# Reshaping a minibinder against a HigA2-like protein

The target, a HigA2-like helix-turn-helix domain-containing protein from Azospirillum: METFEAVGDPGLLHQKNALAGWIALIAEDRGLGAEEIAPIAEIDRELAAAILGGTVMGVPLSVLDRTLRTLENRPH

The starting minibinder, 87 residues long: MSEEALRRVIELMRRAREAINDPDEVRRIVREIREVFMGELRRISEAGDPGLERELDEVSRLAPEAFAALKEILKESRERARRAAAA

Computed backbone of the complex, before any changes:
Amino acid sequence: METFEAVGDPGLLHQKNALAGWIALIAEDRGLGAEEIAPIAEIDRELAAAILGGTVMGVPLSVLDRTLRTLENRPH
Amino acid sequence: MSEEALRRVIELMRRAREAINDPDEVRRIVREIREVFMGELRRISEAGDPGLERELDEVSRLAPEAFAALKEILKESRERARRAAAA
Repeated sequence: METFEAVGDPGLLHQKNALAGWIALIAEDRGLGAEEIAPIAEIDRELAAAILGGTVMGVPLSVLDRTLRTLENRPH
Repeated sequence: MSEEALRRVIELMRRAREAINDPDEVRRIVREIREVFMGELRRISEAGDPGLERELDEVSRLAPEAFAALKEILKESRERARRAAAA
């Protein structure tokens, strides 16, 4: 299901794509795949995989932001 | 991207390379670089229509180059820390 936040806003899509890129950067630095990210960020594995794959148009910006902050705030 | 933001990113990249032997410092600098990029995307999105697409395209074009450089810096920093711990 898509959120209203993604519809018709090119600036929003660019922010989502950038957040996905930063999440992927942290994930690679820490050796985390979707299986490890899902419980950390409290999202399902398929969503974590979509984020790491860059398919984020339907993902709420708040979910991407929370995922990033949660990964950054955890010790590794 | 504003001239000031670009200059800031370039300076932060230099500082990350200087801190290459301190992985925690490199990670802190990477976070600062992210904050500059995300701040610019938010500013452009909030500023309105003239030049919006061009500025968004510019930041989107620069982001992959920055990600690639940061990935290499982070990788090198981890490698150096591992070698130091093994010695």

The site was mostly helical. At one end lay the target's P10, G11, H14 and Q15, in the middle a largely nonpolar patch of A18, L19, G21, W22, L25 and L68, and at the other end the acidic E28, D29 and E72, with H76 in a loop. The binder laid its second helix (R27 to S45) and third helix (L56 to R78) across this surface.

All structures and effects described here were computed, and none was measured by experiment. Each trial made replacements in the template, meaning the best design up to that point, and was compared with it.

## The faces around H14 and W22

The first trial introduced S60->Y + L70->A, and the complex was predicted to bind far less tightly than the template. The binder's S60 had hydrogen-bonded to the target's H14, while L70 had rested against the target's W22 and L25. No reliable binding arrangement emerged for the variant. Tyrosine may have crowded a small polar site, or alanine may have left a hollow over the nonpolar patch.

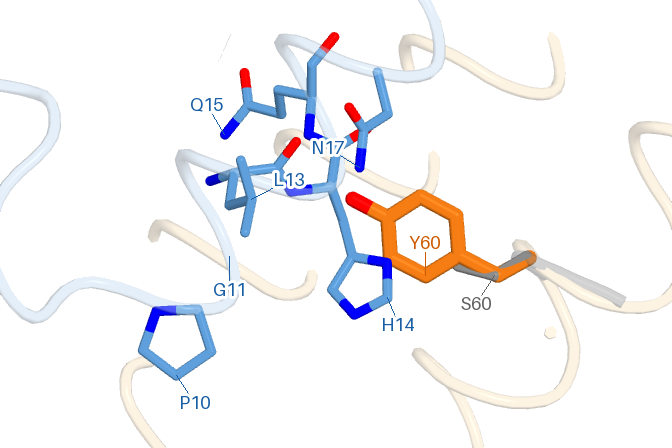
S60->Y near the target's H14 and Q15, overlaid on the template's pose, with the old side chain gray, the new one orange and target residues blue. The close-ups each come from a single predicted structure, whose polar contacts are dashed; a bond that most other predictions lack is treated as absent in the text.

The E53->D + L56->P variant performed far worse in the predictions. The binder's E53 had only grazed the target's P10, but L56 had covered P10, G11 and H14. The variant could not be placed with confidence. Proline is a natural suspect, since it offers less nonpolar reach and lacks the backbone NH that a helix uses, although it was not tested alone.

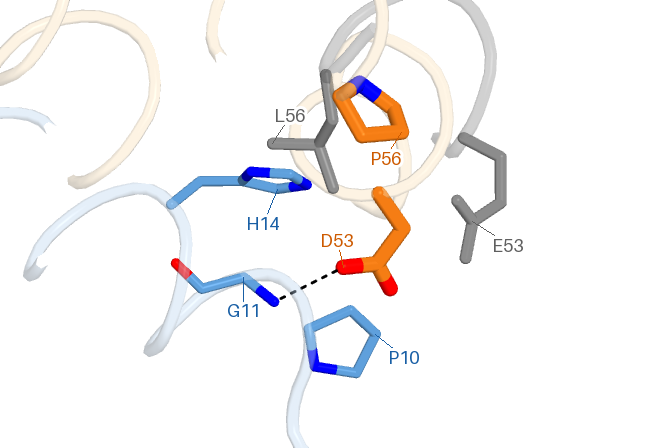
L56->P + E53->D beside the target's P10, G11 and H14.

Once R31->F + L70->F was introduced, the modelled interaction weakened sharply. The binder's R31 had lain against the target's E72, and L70 against W22 and L25. The variant's position was too uncertain to assign new contacts. Phenylalanine gives up a positive charge beside an acid at 31, and its rigid ring may fit poorly in leucine's place at 70.

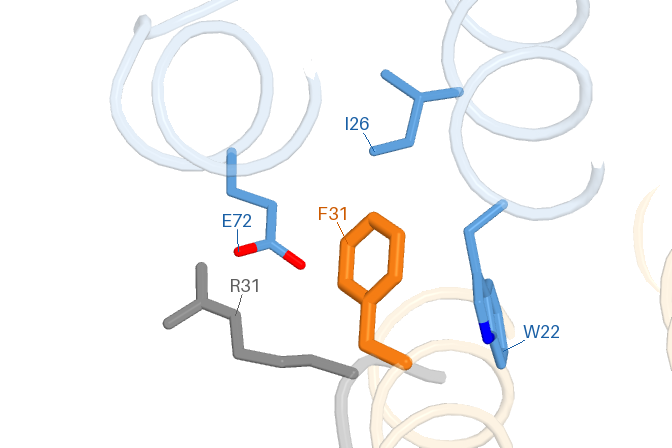
R31->F with the target's W22, I26 and E72.

## The rim near P10 and Q15

The R42->V + L52->M variant was predicted to be by far the stronger binder, and it became the template. The binder's V42 only brushed the target's Q15, as arginine had. M52 just reached the target's P10, whereas leucine had made no lasting contact. Elsewhere, the binder's unchanged D57 gained a hydrogen bond to the target's H14. These modest differences do not readily explain so large a gain, and neither replacement can take the credit alone.

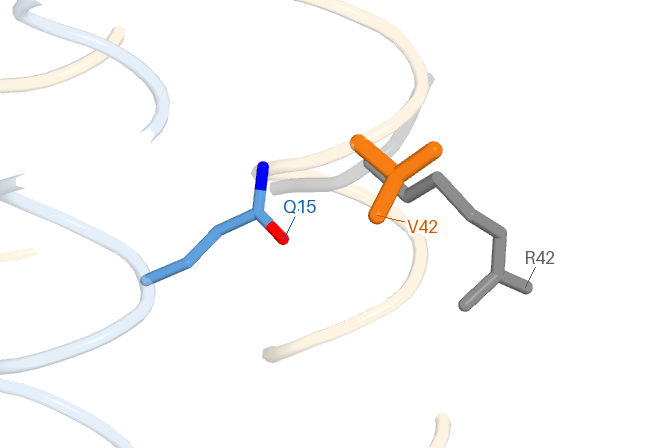
R42->V beside the target's Q15.

## From H14 across to L25 and D29

Applied to this new template, D57->A + L74->F strongly disfavored binding in the model. Alanine could not keep the binder's hydrogen bond from position 57 to the target's H14. Phenylalanine put a broad ring where L74 had fitted against the target's L25 and D29. No dependable complex was obtained to show which mattered more.

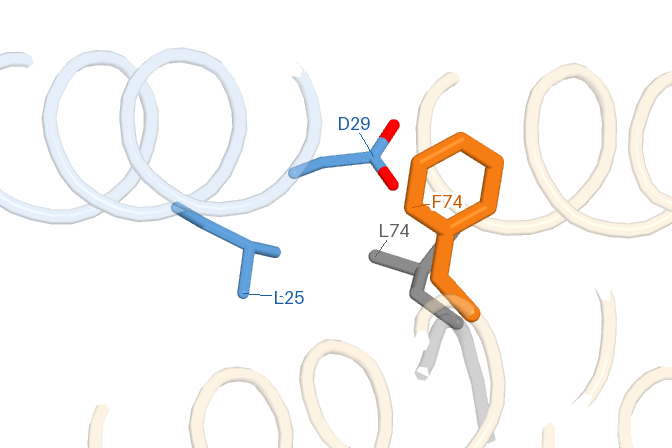
L74->F by the target's L25 and D29, overlaid on the template's pose.

With V42->T + S60->F, the modelled complex seemed far more loosely bound. T42 lost the faint touch on the target's Q15, and F60 leaned on H14 and Q15 in place of serine's hydrogen bond. The whole binder shifted. Its R27, R61 and P64 gained packing against the target's D29, H14 and N17, respectively, but R31 came away from E72, R34 from L68 and F37 from W22. Together with the earlier tyrosine, this suggests that a ring at 60 is hard to accommodate without disturbing the rest of the interface.

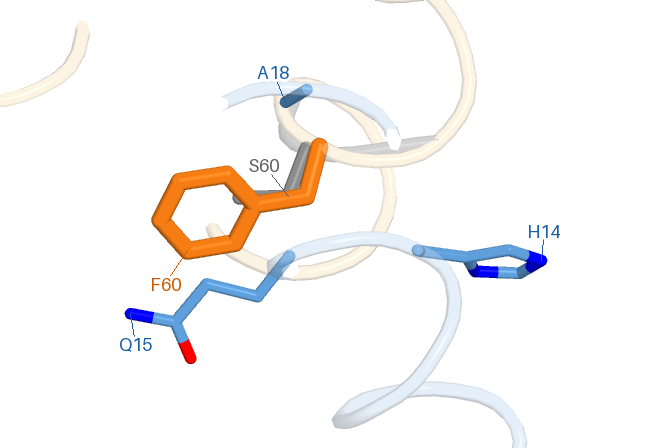
S60->F near the target's H14, Q15 and A18, with the old binder laid onto the new pose.

The complex with the F37->Y + L74->F variant was predicted to bind less tightly than the template. The binder's Y37 kept phenylalanine's contact with the target's W22 and added A18, while F74 still met L25 and D29. The binder's M52 also settled against P10, and R78 hydrogen-bonded to the backbone of D29. These contacts do not explain the loss, though a tyrosine hydroxyl can be costly to bury in nonpolar surroundings.

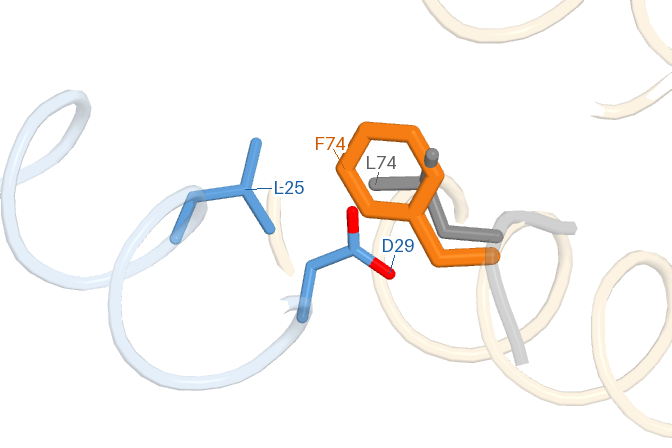
L74->F against the target's L25 and D29.

The M52->V + L74->K variant performed far worse computationally. The binder's M52 had only skimmed the target's P10, whereas L74 had sat on L25 and D29. Lysine might seem a good partner for that aspartate, but no convincing arrangement was found. Its charge may suit the neighboring L25 poorly, and valine, a weaker helix former than methionine, may also have contributed.

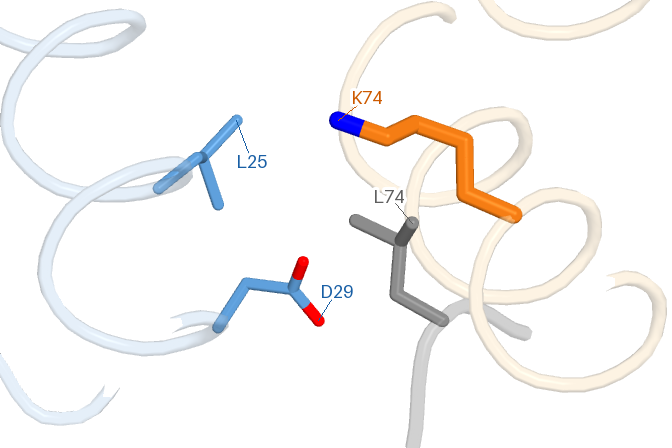
L74->K near the target's L25 and D29.

## The acidic end and the pocket by Q15

Once R34->Q + R78->E was introduced, the predicted interaction became much weaker. The binder's R34 had done double duty, laying its long side chain on the target's W22 and L68 while forming a salt bridge with E72. R78 had paired with the target's D29. The variant had no trustworthy placement, plausibly because glutamine removed one charge attraction and glutamate turned the other into repulsion.

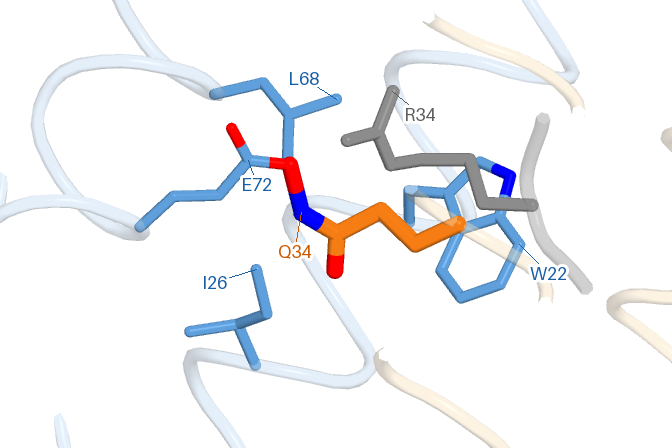
R34->Q among the target's W22, I26, L68 and E72.

The L41->W + E53->K variant was computed to be much the weaker binder. In the template, the binder's L41 nestled against the target's H14 and Q15, and E53 lay against P10. Where the variant would sit remained unresolved. Tryptophan may be too bulky for leucine's space, but the charge reversal at 53 could also be responsible.

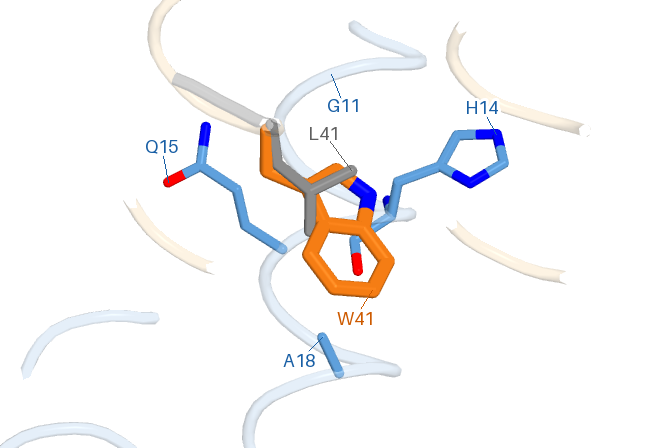
L41->W near the target's H14, Q15 and A18, overlaid on the template's pose.

Applied to the template, R31->S + M52->E was predicted to disfavor binding heavily. The binder's S31 hydrogen-bonded to the target's E72, where arginine had packed. E52 lightly touched P10, as methionine had, and G11 too. The contacts alone say little about the size of the drop. Both replacements made the binder more negative, which may be unhelpful against a site with several acids.

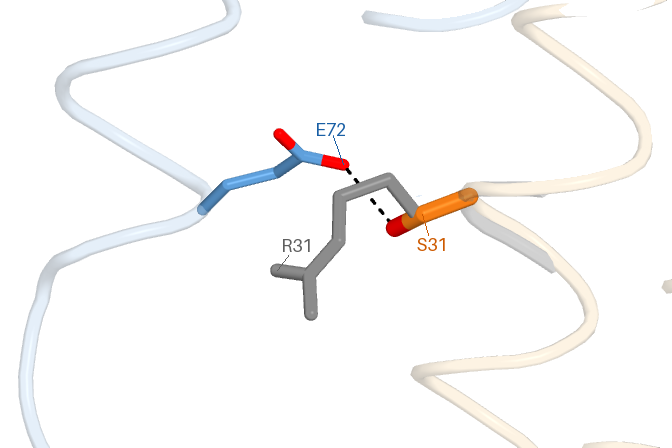
R31->S beside the target's E72.

With R27->Y + R78->N, the computed complex seemed more loosely bound. Both binder arginines had formed salt bridges with the target's D29. Y27 packed against the target's I26, R30 and H76 and hydrogen-bonded to D29 and R30, while N78 hydrogen-bonded to D29. The binder's I33 also gained contact with W22. The neutral hydrogen bonds and added packing apparently did not make up for the lost charge pairing.

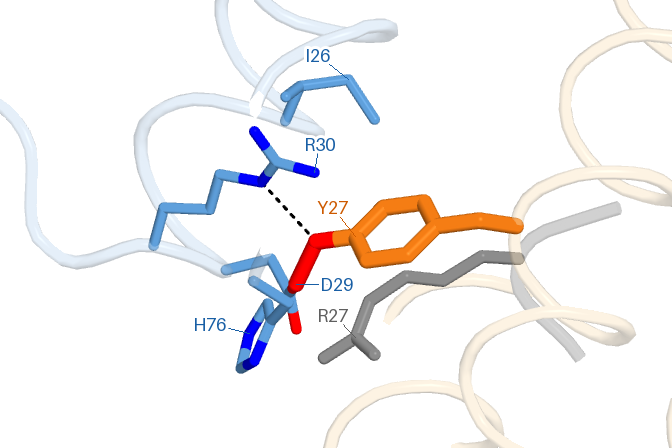
R27->Y with the target's I26, D29, R30 and H76.

The R34->E + L41->K complex was predicted to bind far less tightly than the template, and the model settled on no clear geometry. Glutamate put a negative charge where the binder's R34 had paired with the target's E72 and covered W22 and L68. Lysine put a positive charge where L41 had packed against H14 and Q15. Repulsion at the first site and charge burial at the second are both plausible costs.

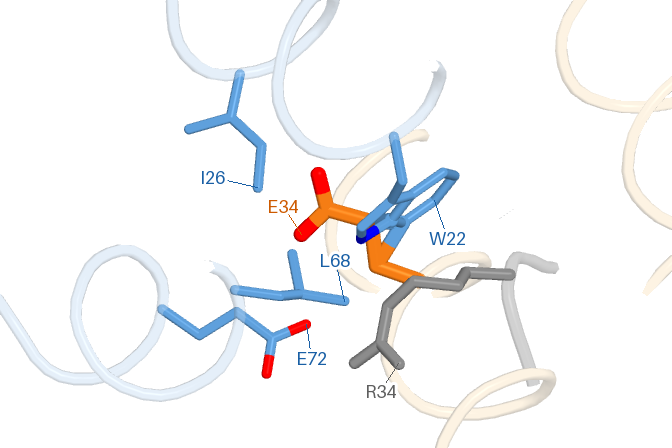
R34->E near the target's W22, L68 and E72.

## The packing along both helices

In the predictions, the L41->G + L74->M variant performed far worse than the template. Glycine removed the binder side chain that had met the target's H14 and Q15, and it tends to destabilize helices. Methionine was a milder substitute for the leucine on the target's L25 and D29. With no reliable model of the complex, its share of the loss is unknown.

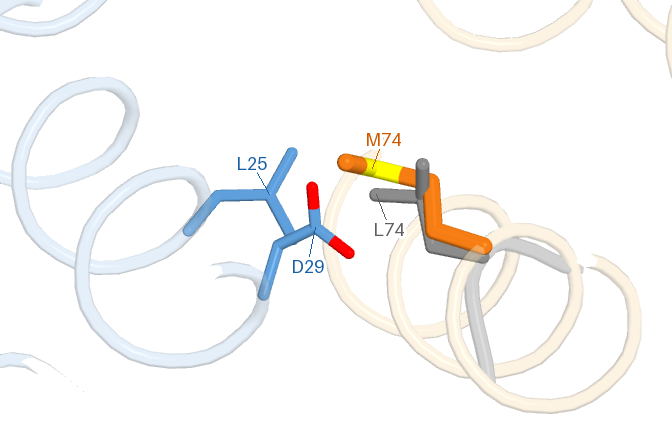
L74->M by the target's L25 and D29, overlaid on the template's pose.

Once I33->W + L41->H was introduced, the modelled interaction weakened greatly. The binder's I33 had been at the very edge of the target's W22, and L41 against H14 and Q15. The variant's contacts could not be established. Tryptophan may have crowded its neighbors, while histidine's flat, polar ring may be a poor substitute for leucine's branched, nonpolar tip.

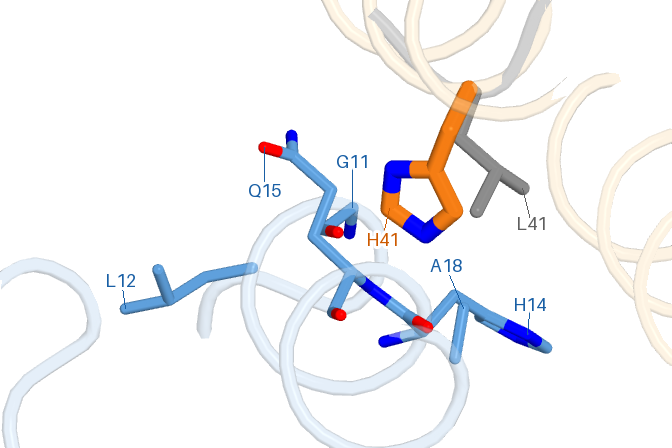
L41->H near the target's H14, Q15 and A18, overlaid on the template's pose.

The E53->K + L74->Y variant was expected to be a far weaker binder, and it too lacked a credible placement. Lysine reversed the charge of the binder residue lying on the target's P10, and tyrosine added bulk at L25 and D29. Every design that lost L74 had fared worse, hinting that leucine's shape suits this spot, though each had also carried another replacement.

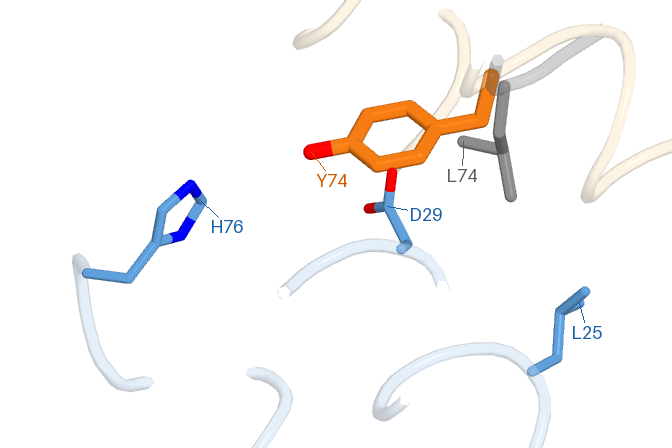
L74->Y near the target's L25, D29 and H76, overlaid on the template's pose.

Applied to the template, L41->Y + D57->Q disfavored predicted binding. The binder's Y41 retained leucine's contacts with the target's H14 and Q15 and extended to A18. Q57 only grazed H14, and the binder's E53 supplied a hydrogen bond to it in place of D57. Meanwhile L56 lost contact with the target's P10. A ring could thus be accommodated at 41, but perhaps at the expense of nearby packing.

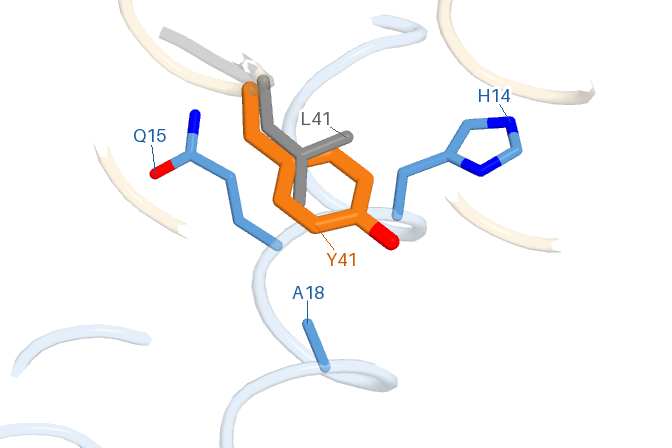
L41->Y against the target's H14, Q15 and A18.

## The center of the site and its flanks

With M38->G + R78->K, the complex seemed far more loosely bound in the model, which gave no firm orientation. The binder's M38 had spanned the target's Q15, A18 and L19, so glycine would leave a gap there and make the helix more flexible. Lysine kept the charge R78 had offered to the target's D29, though not arginine's hydrogen-bonding geometry. Glycine is the likelier cause, but it was not isolated.

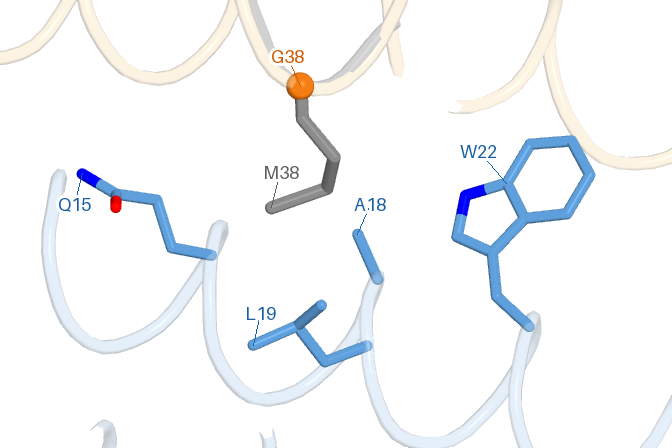
M38->G near the target's Q15, A18, L19 and W22, overlaid on the template's pose.

The complex with the D57->R + F67->R variant was predicted to bind more tightly, and both replacements were kept. The binder's R57 made only glancing contact with the target's H14, so aspartate's hydrogen bond was dispensable in this combination. R67 preserved phenylalanine's packing on the target's G21 and W22 and also reached L25. The binder's M38 lost contact with A18, and L70 with L25. Arginine can lie along a nonpolar surface while leaving its tip in water, and the added positive charge may suit this acidic site. Either replacement, or both, could account for the gain.

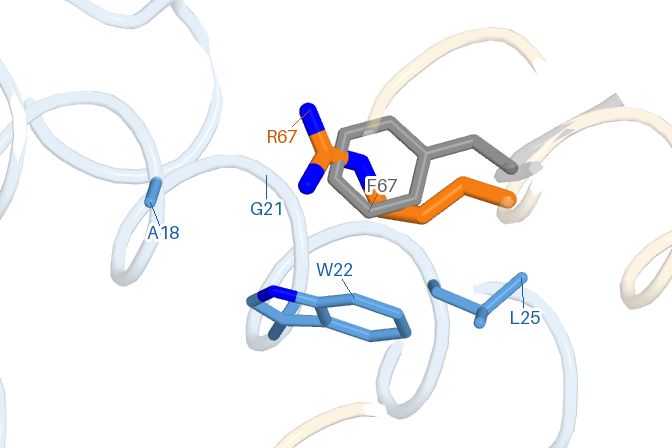
F67->R against the target's A18, G21, W22 and L25.

## The design as a whole

The best design carried R42->V + L52->M + D57->R + F67->R. It was predicted to bind far better than the starting minibinder, with a confidently modelled interface.

Its sequence: MSEEALRRVIELMRRAREAINDPDEVRRIVREIREVFMGELVRISEAGDPGMERELREVSRLAPEARAALKEILKESRERARRAAAA

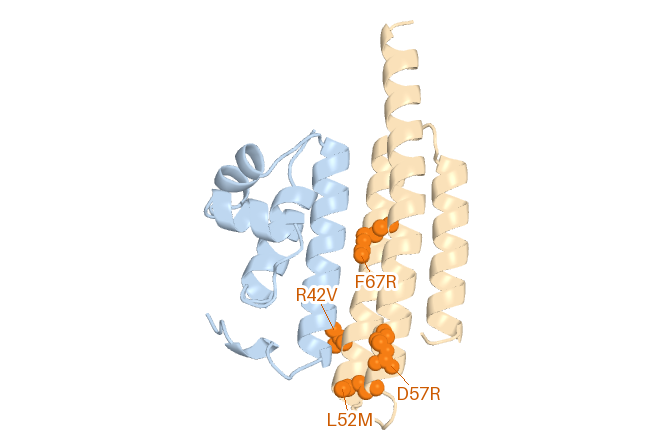
The whole final complex, with the target pale blue, the binder pale orange and the side chains that differ from the start as orange spheres.

## What this target wants

Because replacements came in pairs, the preference at any single position is an inference. The predictions favor a close-fitting nonpolar core on the binder: L41 and L56 around the target's H14, M38 on Q15 and L19, F37 and L70 on W22, and L74 on L25 and D29. Small, polar S60 suits H14, and position 67 accepts arginine lying across G21, W22 and L25. At the rim, they favor V42 with M52, and R57 when paired with R67.

They also favor positive side chains facing the target's acids: the binder's R27 and R78 at D29, R31 and R34 at E72, and K71 at E28, although K71 was never varied.

The predictions argue against neutralizing or reversing those arginines, putting glycine or proline at helical packing positions, and placing rings at 41, 60, 70 or 74. Extra contacts alone were a poor guide, since several variants gained them and were still predicted to bind more weakly.